# Fitting a nanobody to the KH domain of Era

An exposed β-strand beside a helix poses two chemical problems for a binder. The strand offers backbone hydrogen bonds that demand precise alignment, while the neighbouring surface mixes nonpolar groups with charges that are costly to bury without partners. Such a site lies on the type-2 KH domain of the GTPase Era from *Rippkaea orientalis*.

Target sequence: IREQILQQTRQEIPHSVAIVIEKVEETPTLTRVFAAINVERDSQKGIIIGKKGAMLKAIGTAAREQMQKLITGEVYLQLFVKVEP

Starting nanobody: EVQLVESGGGVVQPGGSLRLSCAASGFTVSSLKMYWYRQAAGIERELIASIKKDGSIEYVDSVKGRFTISRDNSENTMYLQMNSLRAEDTGLYYCTAEEIILRNPYQVDIRSYWGQGTLVTVSS

Folding the sequences together gives this model.
């Protein structure tokens, strides 16, 4: 399931970024997914975040929608951007 | 706090119509992206329609032309008008909403909310 989530979310992300699923917590009614968008340079952070976070919000929505196809119950996605040279 | 309550389900003959309602509290129906899902016995939940904050609407192919999603801000309610119903439309119908929280410039939280479901049975 983790690999399927990664494959689905890569369609929404530029080639120079990577999404890493850091943790998945599952209960019968809620799945919490902790994910990072790794960029190579600080300058790329602004591109991924976008004006007032618009790009990051769009990426998060697309990712959660893809995860919801695979996960029964509510999905809570925490998505943050970090630099990993 | 966010709550979603579905109503309007029932038993209807093939070819008939039903209108489902999703009464929202804790948010305004136009402020979040909202969805309709359905689940028939023995299969996974299926996304059938969505409406974005800006009013953009999407349907799955199996319901296009038969189902219409809408919302009424004065009643704070989302609707699903279902026409030309078929036996395969039988199932438990859920409304959902998506909340986006920008925690800081580098982090966003995306959460979904779900109702209890309303049962639609299409039988002759």
């Amino acid at each position: 399931i983790r690999e399927q989530i990664l494959q689905q979310t890569r369609q929404e992300i530029p080639h120079s970024v990577a999404i890493v699923i850091e943790k998945v917590e599952e209960t019968p009614t809620l799945t919490r997914v902790f994910a990072a968008i790794n960029v190579e340079r600080d300058s790329q952070k602004g591109i991924i975040i976008g004006k007032k976070g618009a790009m990051l919000k769009a990426i998060g929505t697309a990712a959660r929608e893809q995860m919801q196809k695979l996960i029964t119950g509510e999905v809570y996605l925490q998505l943050f951007v970090k630099v990993e040279p | 706090e966010v709550q979603l309550v579905e109503s309007g389900g029932g038993v209807v003959q093939p070819g008939g119509s039903l209108r489902l309602s999703c009464a929202a509290s804790g948010f305004t129906v136009s402020s979040l992206k909202m969805y309709w899902y359905r689940q028939a016995a023995g299969i996974e939940r299926e996304l059938i329609a969505s409406i974005k904050k800006d009013g953009s609407i999407e349907y799955v192919d199996s319901v296009k032309g038969r189902f219409t999603i809408s919302r009424d801000n004065s009643e704070n309610t989302m609707y699903l008008q279902m026409n030309s119903l078929r036996a395969e439309d039988t199932g438990l119908y859920y409304c959902t909403a998506e909340e986006i929280i920008l925690r800081n410039p580098y982090q966003v939280d995306i959460r979904s909310y779900w109702g209890q479901g309303t049962l639609v049975t299409v039988s002759s």

Residues are numbered sequentially along each chain, not by an antibody scheme. All structures and binding effects here came from computation rather than experiment.

At the start, the nanobody's CDR3 loop ran along the target strand, with Tyr106, Val108 and Ile110 pairing through their backbones with target Val81, Leu79 and Leu77. Binder Lys33, Tyr35 and Glu98 faced the target helix bearing Thr61, Arg64 and Glu65.

## 1. R103M + I110E

For this binder, R103M + I110E was predicted to hinder binding severely. Binder Arg103 had hydrogen-bonded to target Tyr76, and Ile110 had rested against target Gly60, Arg64 and Leu77. The variant could not be placed reliably on the target. Burying a carboxylate in a snug site was plausibly costly, even near an arginine, but neither mutation was tested alone. The starting design was kept.

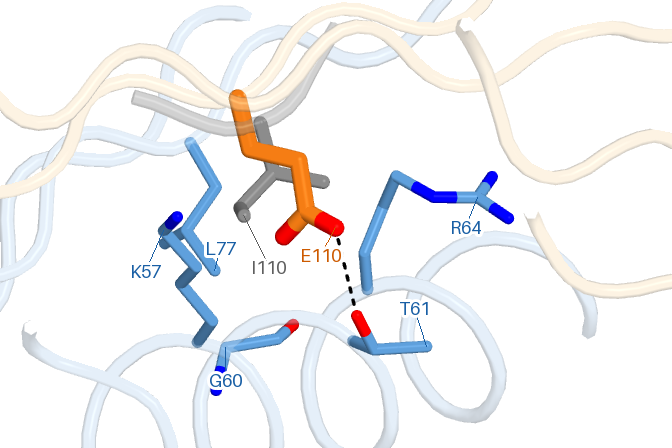
I110E, with the old side chain gray, the new one orange, and target residues including Gly60, Arg64 and Leu77 blue. Dashes in these pictures mark polar contacts in a single prediction; the text goes by what most predictions agree on, which may be fewer bonds.

## 2. Y106N + I110V

The computed effect of Y106N + I110V was favorable for binding. Binder Asn106 still touched target Lys45 but lacked the tyrosine's contact with Ile49. Val110 stayed against target Gly60 and Arg64 without packing on Leu77, and binder Asp109 lost contact with target Gln78. Both mutated positions kept their backbone hydrogen bonds, so the smaller side chains may have suited the strand pairing better. Both mutations were carried forward.

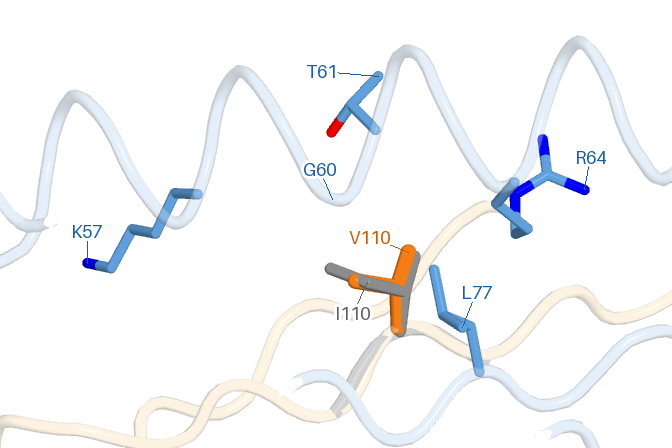
I110V beside target Gly60, Thr61, Arg64 and Leu77.

## 3. V108L + R111V

The V108L + R111V variant's predicted affinity fell below that of the best design so far. Binder Leu108 kept its backbone bond and its contact with target Leu56, but leaned on Lys57 instead of Leu79. Val111 still touched target Tyr76 but could not replace the salt bridge that Arg111 now made with target Glu74. Either change could explain the decline, which new framework contacts did not offset. Neither was kept.

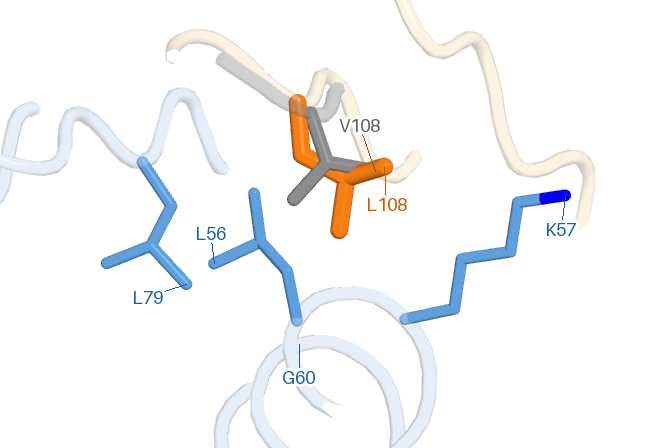
V108L among target Leu56, Lys57, Gly60 and Leu79.

## 4. D109Y

Per the model, D109Y probably left recognition of the target intact. Binder Asp109 had hydrogen-bonded to target Tyr76, whereas the new ring lay against Tyr76 and Gln78 without that bond. Added packing may have balanced the lost polar interaction, although contacts elsewhere also shifted. Asp109 stayed.

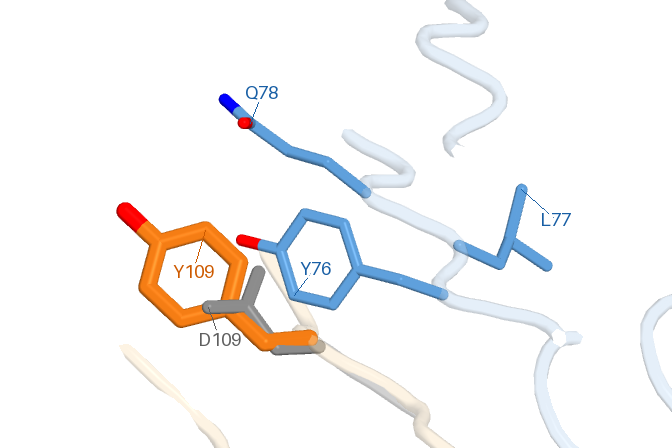
D109Y beside target Tyr76, Leu77 and Gln78.

## 5. Q107R

Set against the best design so far, Q107R had the advantage in predicted binding. Both glutamine and arginine lay on target Phe80, and binder Trp114 gained a hydrogen bond, involving backbone, to target Glu74. A guanidinium group can stack on an aromatic ring and attract its π electrons, which offers a plausible but unproven explanation. Arg107 was carried forward.

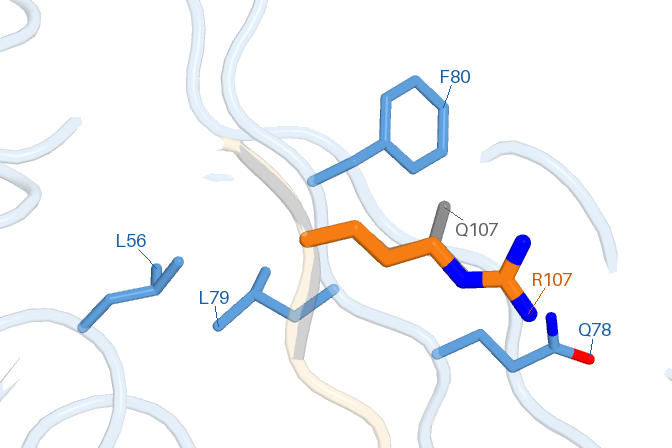
Q107R with target Leu56, Gln78, Leu79 and Phe80.

## 6. N106Y

According to the structural model, N106Y decreased binding to the target. The restored tyrosine kept the backbone bond to target Val81 but lost the contact with Lys45, while binder Arg45 lost a hydrogen bond to the backbone of target Ile71. Tyrosine had reached Lys45 in the starting design, so that contact alone did not explain the preference for asparagine. Asn106 stayed.

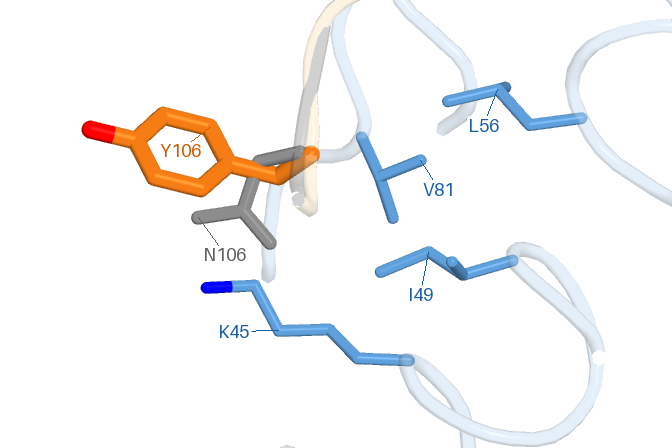
N106Y near target Lys45, Ile49, Leu56 and Val81.

## 7. Y113H

For this binder, Y113H was predicted to hinder binding. Binder Tyr113 had only grazed target Glu74, and histidine made no lasting contact. Elsewhere some packing was gained, but target Arg64 lost its hydrogen bond with binder Tyr35 and its packing with Glu98. The tyrosine may have supported the loop's shape, since its direct contact explained little. It was retained.

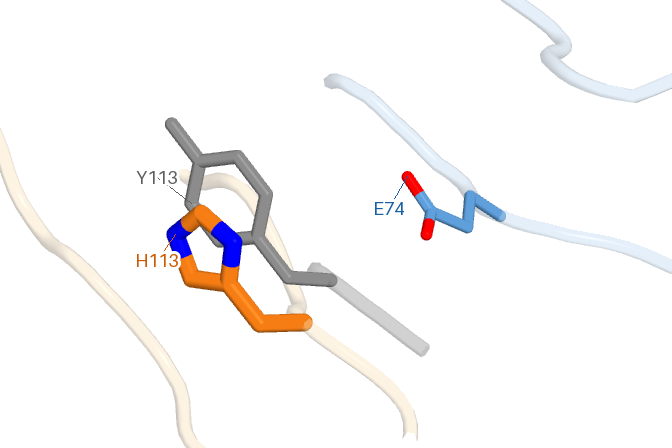
Y113H and target Glu74.

## 8. V110I

The computed effect of V110I was unfavorable for binding. Isoleucine regained packing with target Leu77, yet binder Trp114 lost hydrogen bonds to target Gln68 and Glu74, and binder Arg45 lost its bond to target Ile71. One extra carbon may have pushed the surfaces slightly apart, buying a local contact at the expense of distant ones. Val110 stayed.

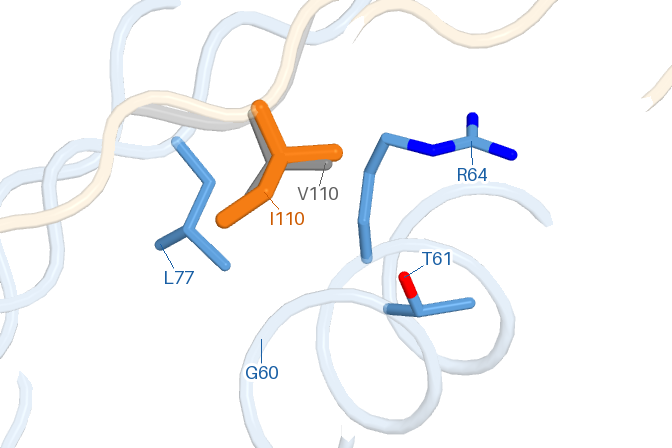
V110I among target Gly60, Thr61, Arg64 and Leu77.

## 9. V108K + V110W

The V108K + V110W variant's expected affinity sank far below that of the best design so far. The two binder valines had paired with the target strand while fitting against Leu56, Lys57, Gly60, Arg64 and Leu79. With lysine and tryptophan, no trustworthy arrangement emerged. Buried charge, excess bulk or both were likely causes, and the pair was discarded.

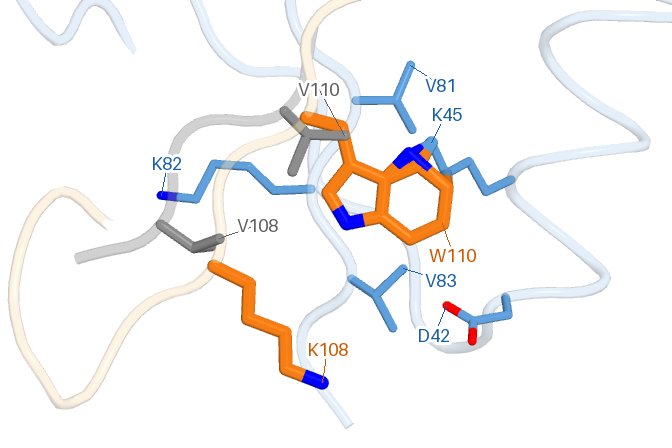
V108K + V110W, with the old binder laid onto the new pose near target Asp42, Lys45, Val81, Lys82 and Val83.

## 10. K33A

Per the model, K33A probably impaired recognition of the target. Lys33, in the binder's CDR1, had formed a salt bridge with target Glu65, whereas alanine made no stable contact. Binder Tyr35 also lost its hydrogen bond to target Arg64 and its packing with Glu65. Binder Lys52 took up a salt bridge to Glu65, but apparently could not compensate. Lys33 stayed.

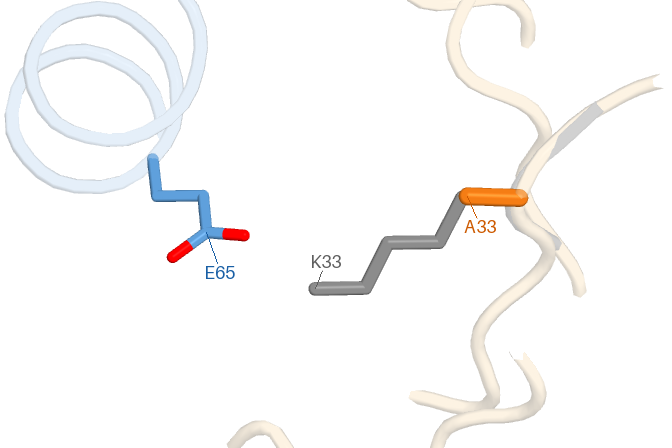
K33A and target Glu65.

## 11. N106Y + V110I

With N106Y + V110I, the predicted advantage went to the best design so far. Backbone pairing survived and binder Ile110 again touched target Leu77, but position 106 lost target Lys45. The hydrogen bonds from binder Arg45 to target Ile71 and from binder Trp114 to target Glu74 also disappeared. The result agreed with both single reversions, and neither mutation was kept.

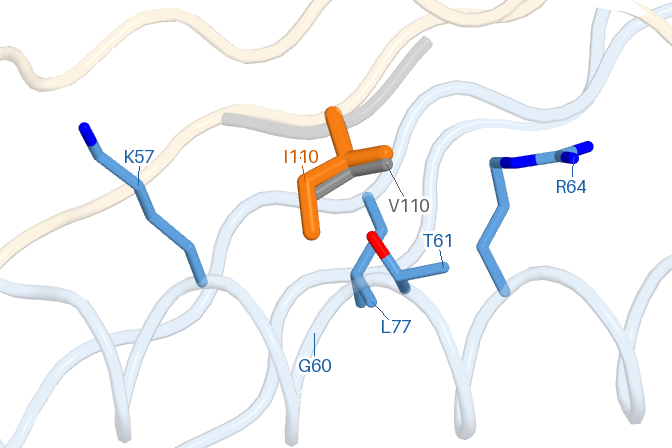
V110I with target Lys57, Gly60, Arg64 and Leu77.

## 12. I100V

According to the structural model, I100V slightly increased binding to the target. Both side chains at this CDR3 position rested on target Lys57, whose long hydrocarbon stem can partner a nonpolar group. The contacts did not explain the small gain. Val100 was carried forward.

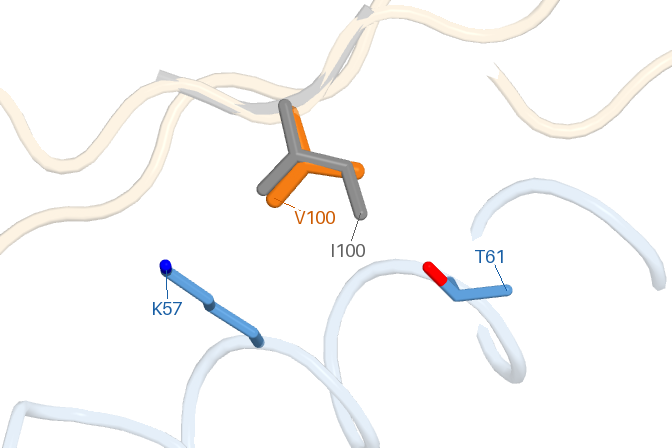
I100V beside target Lys57 and Thr61.

## 13. N104S

For this binder, N104S was predicted to be binding-neutral. Neither residue at this CDR3 position consistently touched the target, which fitted a mild swap between small polar groups. Binder Asn106 gained a hydrogen bond to the backbone of target Val81 without evident benefit. Asn104 stayed.

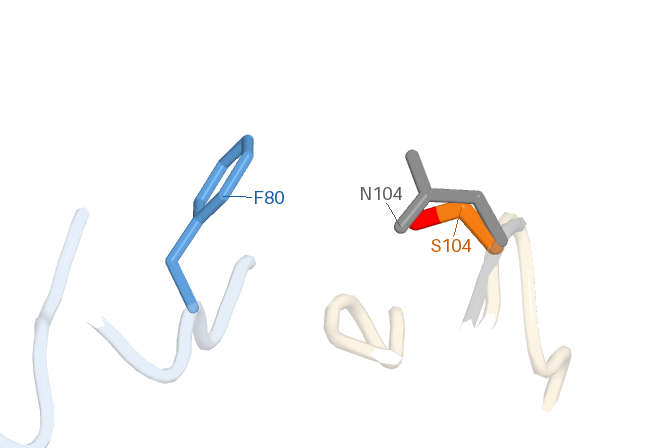
N104S and target Phe80.

## 14. N106Y + R107Q

The computed effect of N106Y + R107Q was strongly unfavorable for binding. Locally little changed: binder Gln107 still lay on target Phe80, and Tyr106 even touched target Lys45, which Asn106 by then did not. Farther away, binder Arg111 lost its salt bridge to target Glu74, and binder Tyr35 and Glu98 lost packing against the helix. Variants 5 and 6 suggested that both reversions contributed. Neither was kept.

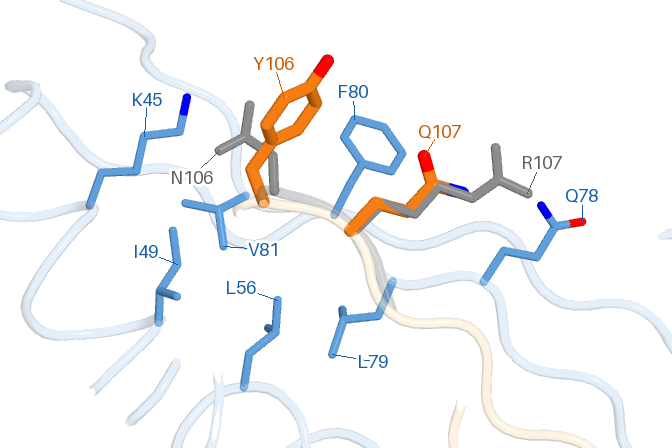
N106Y + R107Q with target Lys45, Ile49, Phe80 and Val81.

## 15. E98D

The E98D variant's predicted affinity dropped below that of the best design so far. Binder Asp98 preserved the salt bridge to target Arg64 and no longer sat near the like charge of Glu65. However, it lost the hydrogen bond to target Thr61 and the packing against Thr61 and Arg64. Reach apparently mattered as well as charge, and Glu98 stayed.

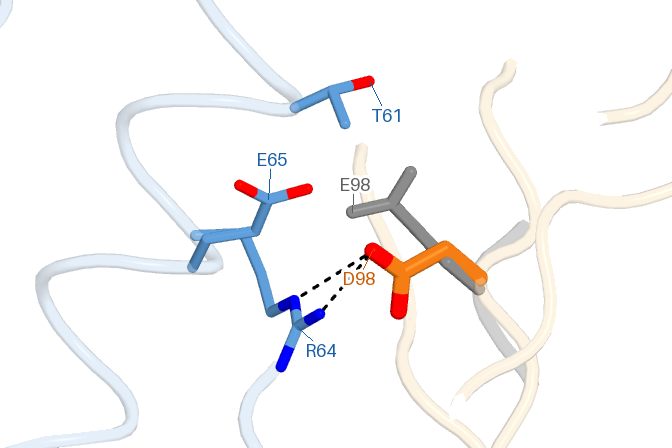
E98D facing target Thr61, Arg64 and Glu65.

## 16. L102I

Per the model, L102I probably left recognition of the target unchanged. Both isomers rested on target Lys57, suggesting that this CDR3 position tolerated either branching pattern. Binder Arg103 lost its hydrogen bond to target Tyr76, binder Lys53 approached the like-charged target Lys57, and binder Arg45 gained contact with target Thr72, with no clear net effect. Leu102 stayed.

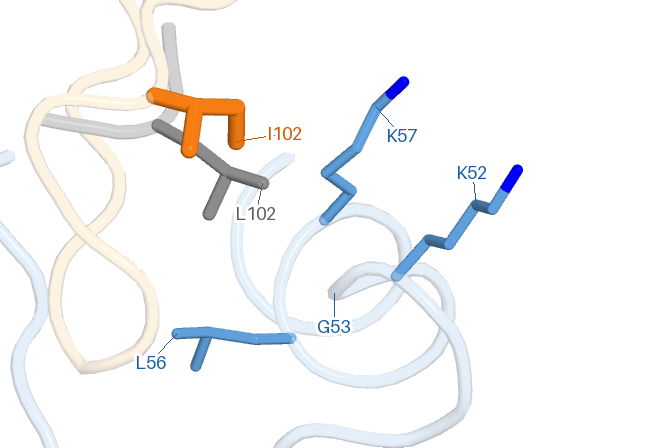
L102I near target Lys52, Gly53, Leu56 and Lys57.

## The resulting design

The overall best was variant 12, carrying I100V + Y106N + Q107R + I110V. It was predicted to bind far better than the starting nanobody, with moderate confidence in its modelled interface.

Final sequence: EVQLVESGGGVVQPGGSLRLSCAASGFTVSSLKMYWYRQAAGIERELIASIKKDGSIEYVDSVKGRFTISRDNSENTMYLQMNSLRAEDTGLYYCTAEEVILRNPNRVDVRSYWGQGTLVTVSS

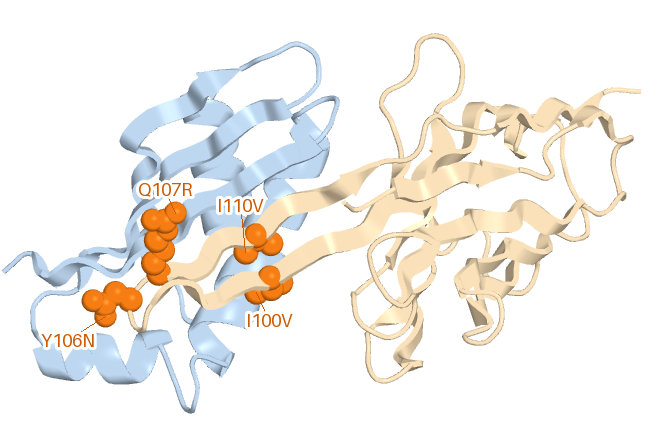
The whole final complex, with the target pale blue, the binder pale orange and the side chains that differ from the start as orange spheres.

## What this target wants from a binder

The predictions favored a CDR3 whose backbone at positions 106, 108, 110 and 112 paired with target Val81, Leu79, Leu77 and Val75. Compact nonpolar side chains suited the centre, with valine retained at 108 and preferred to isoleucine at 110. Asparagine was favored over tyrosine at 106, and arginine over glutamine at 107, against target Phe80.

Along the helix, they favored complementary charges with enough reach: binder Lys33 for target Glu65, and binder Glu98 for target Arg64 and the nearby Thr61. Valine had a slight edge at binder position 100, and tyrosine was preferred to histidine at 113 despite scant contact. Positions 102, 104 and 109 tolerated the substitutions tried.

The predictions argued against shortening binder residues 33 or 98. On the less direct evidence of paired mutations, they also discouraged giving up Arg111, which faced target Glu74, and placing charge or extra bulk at 108 or 110.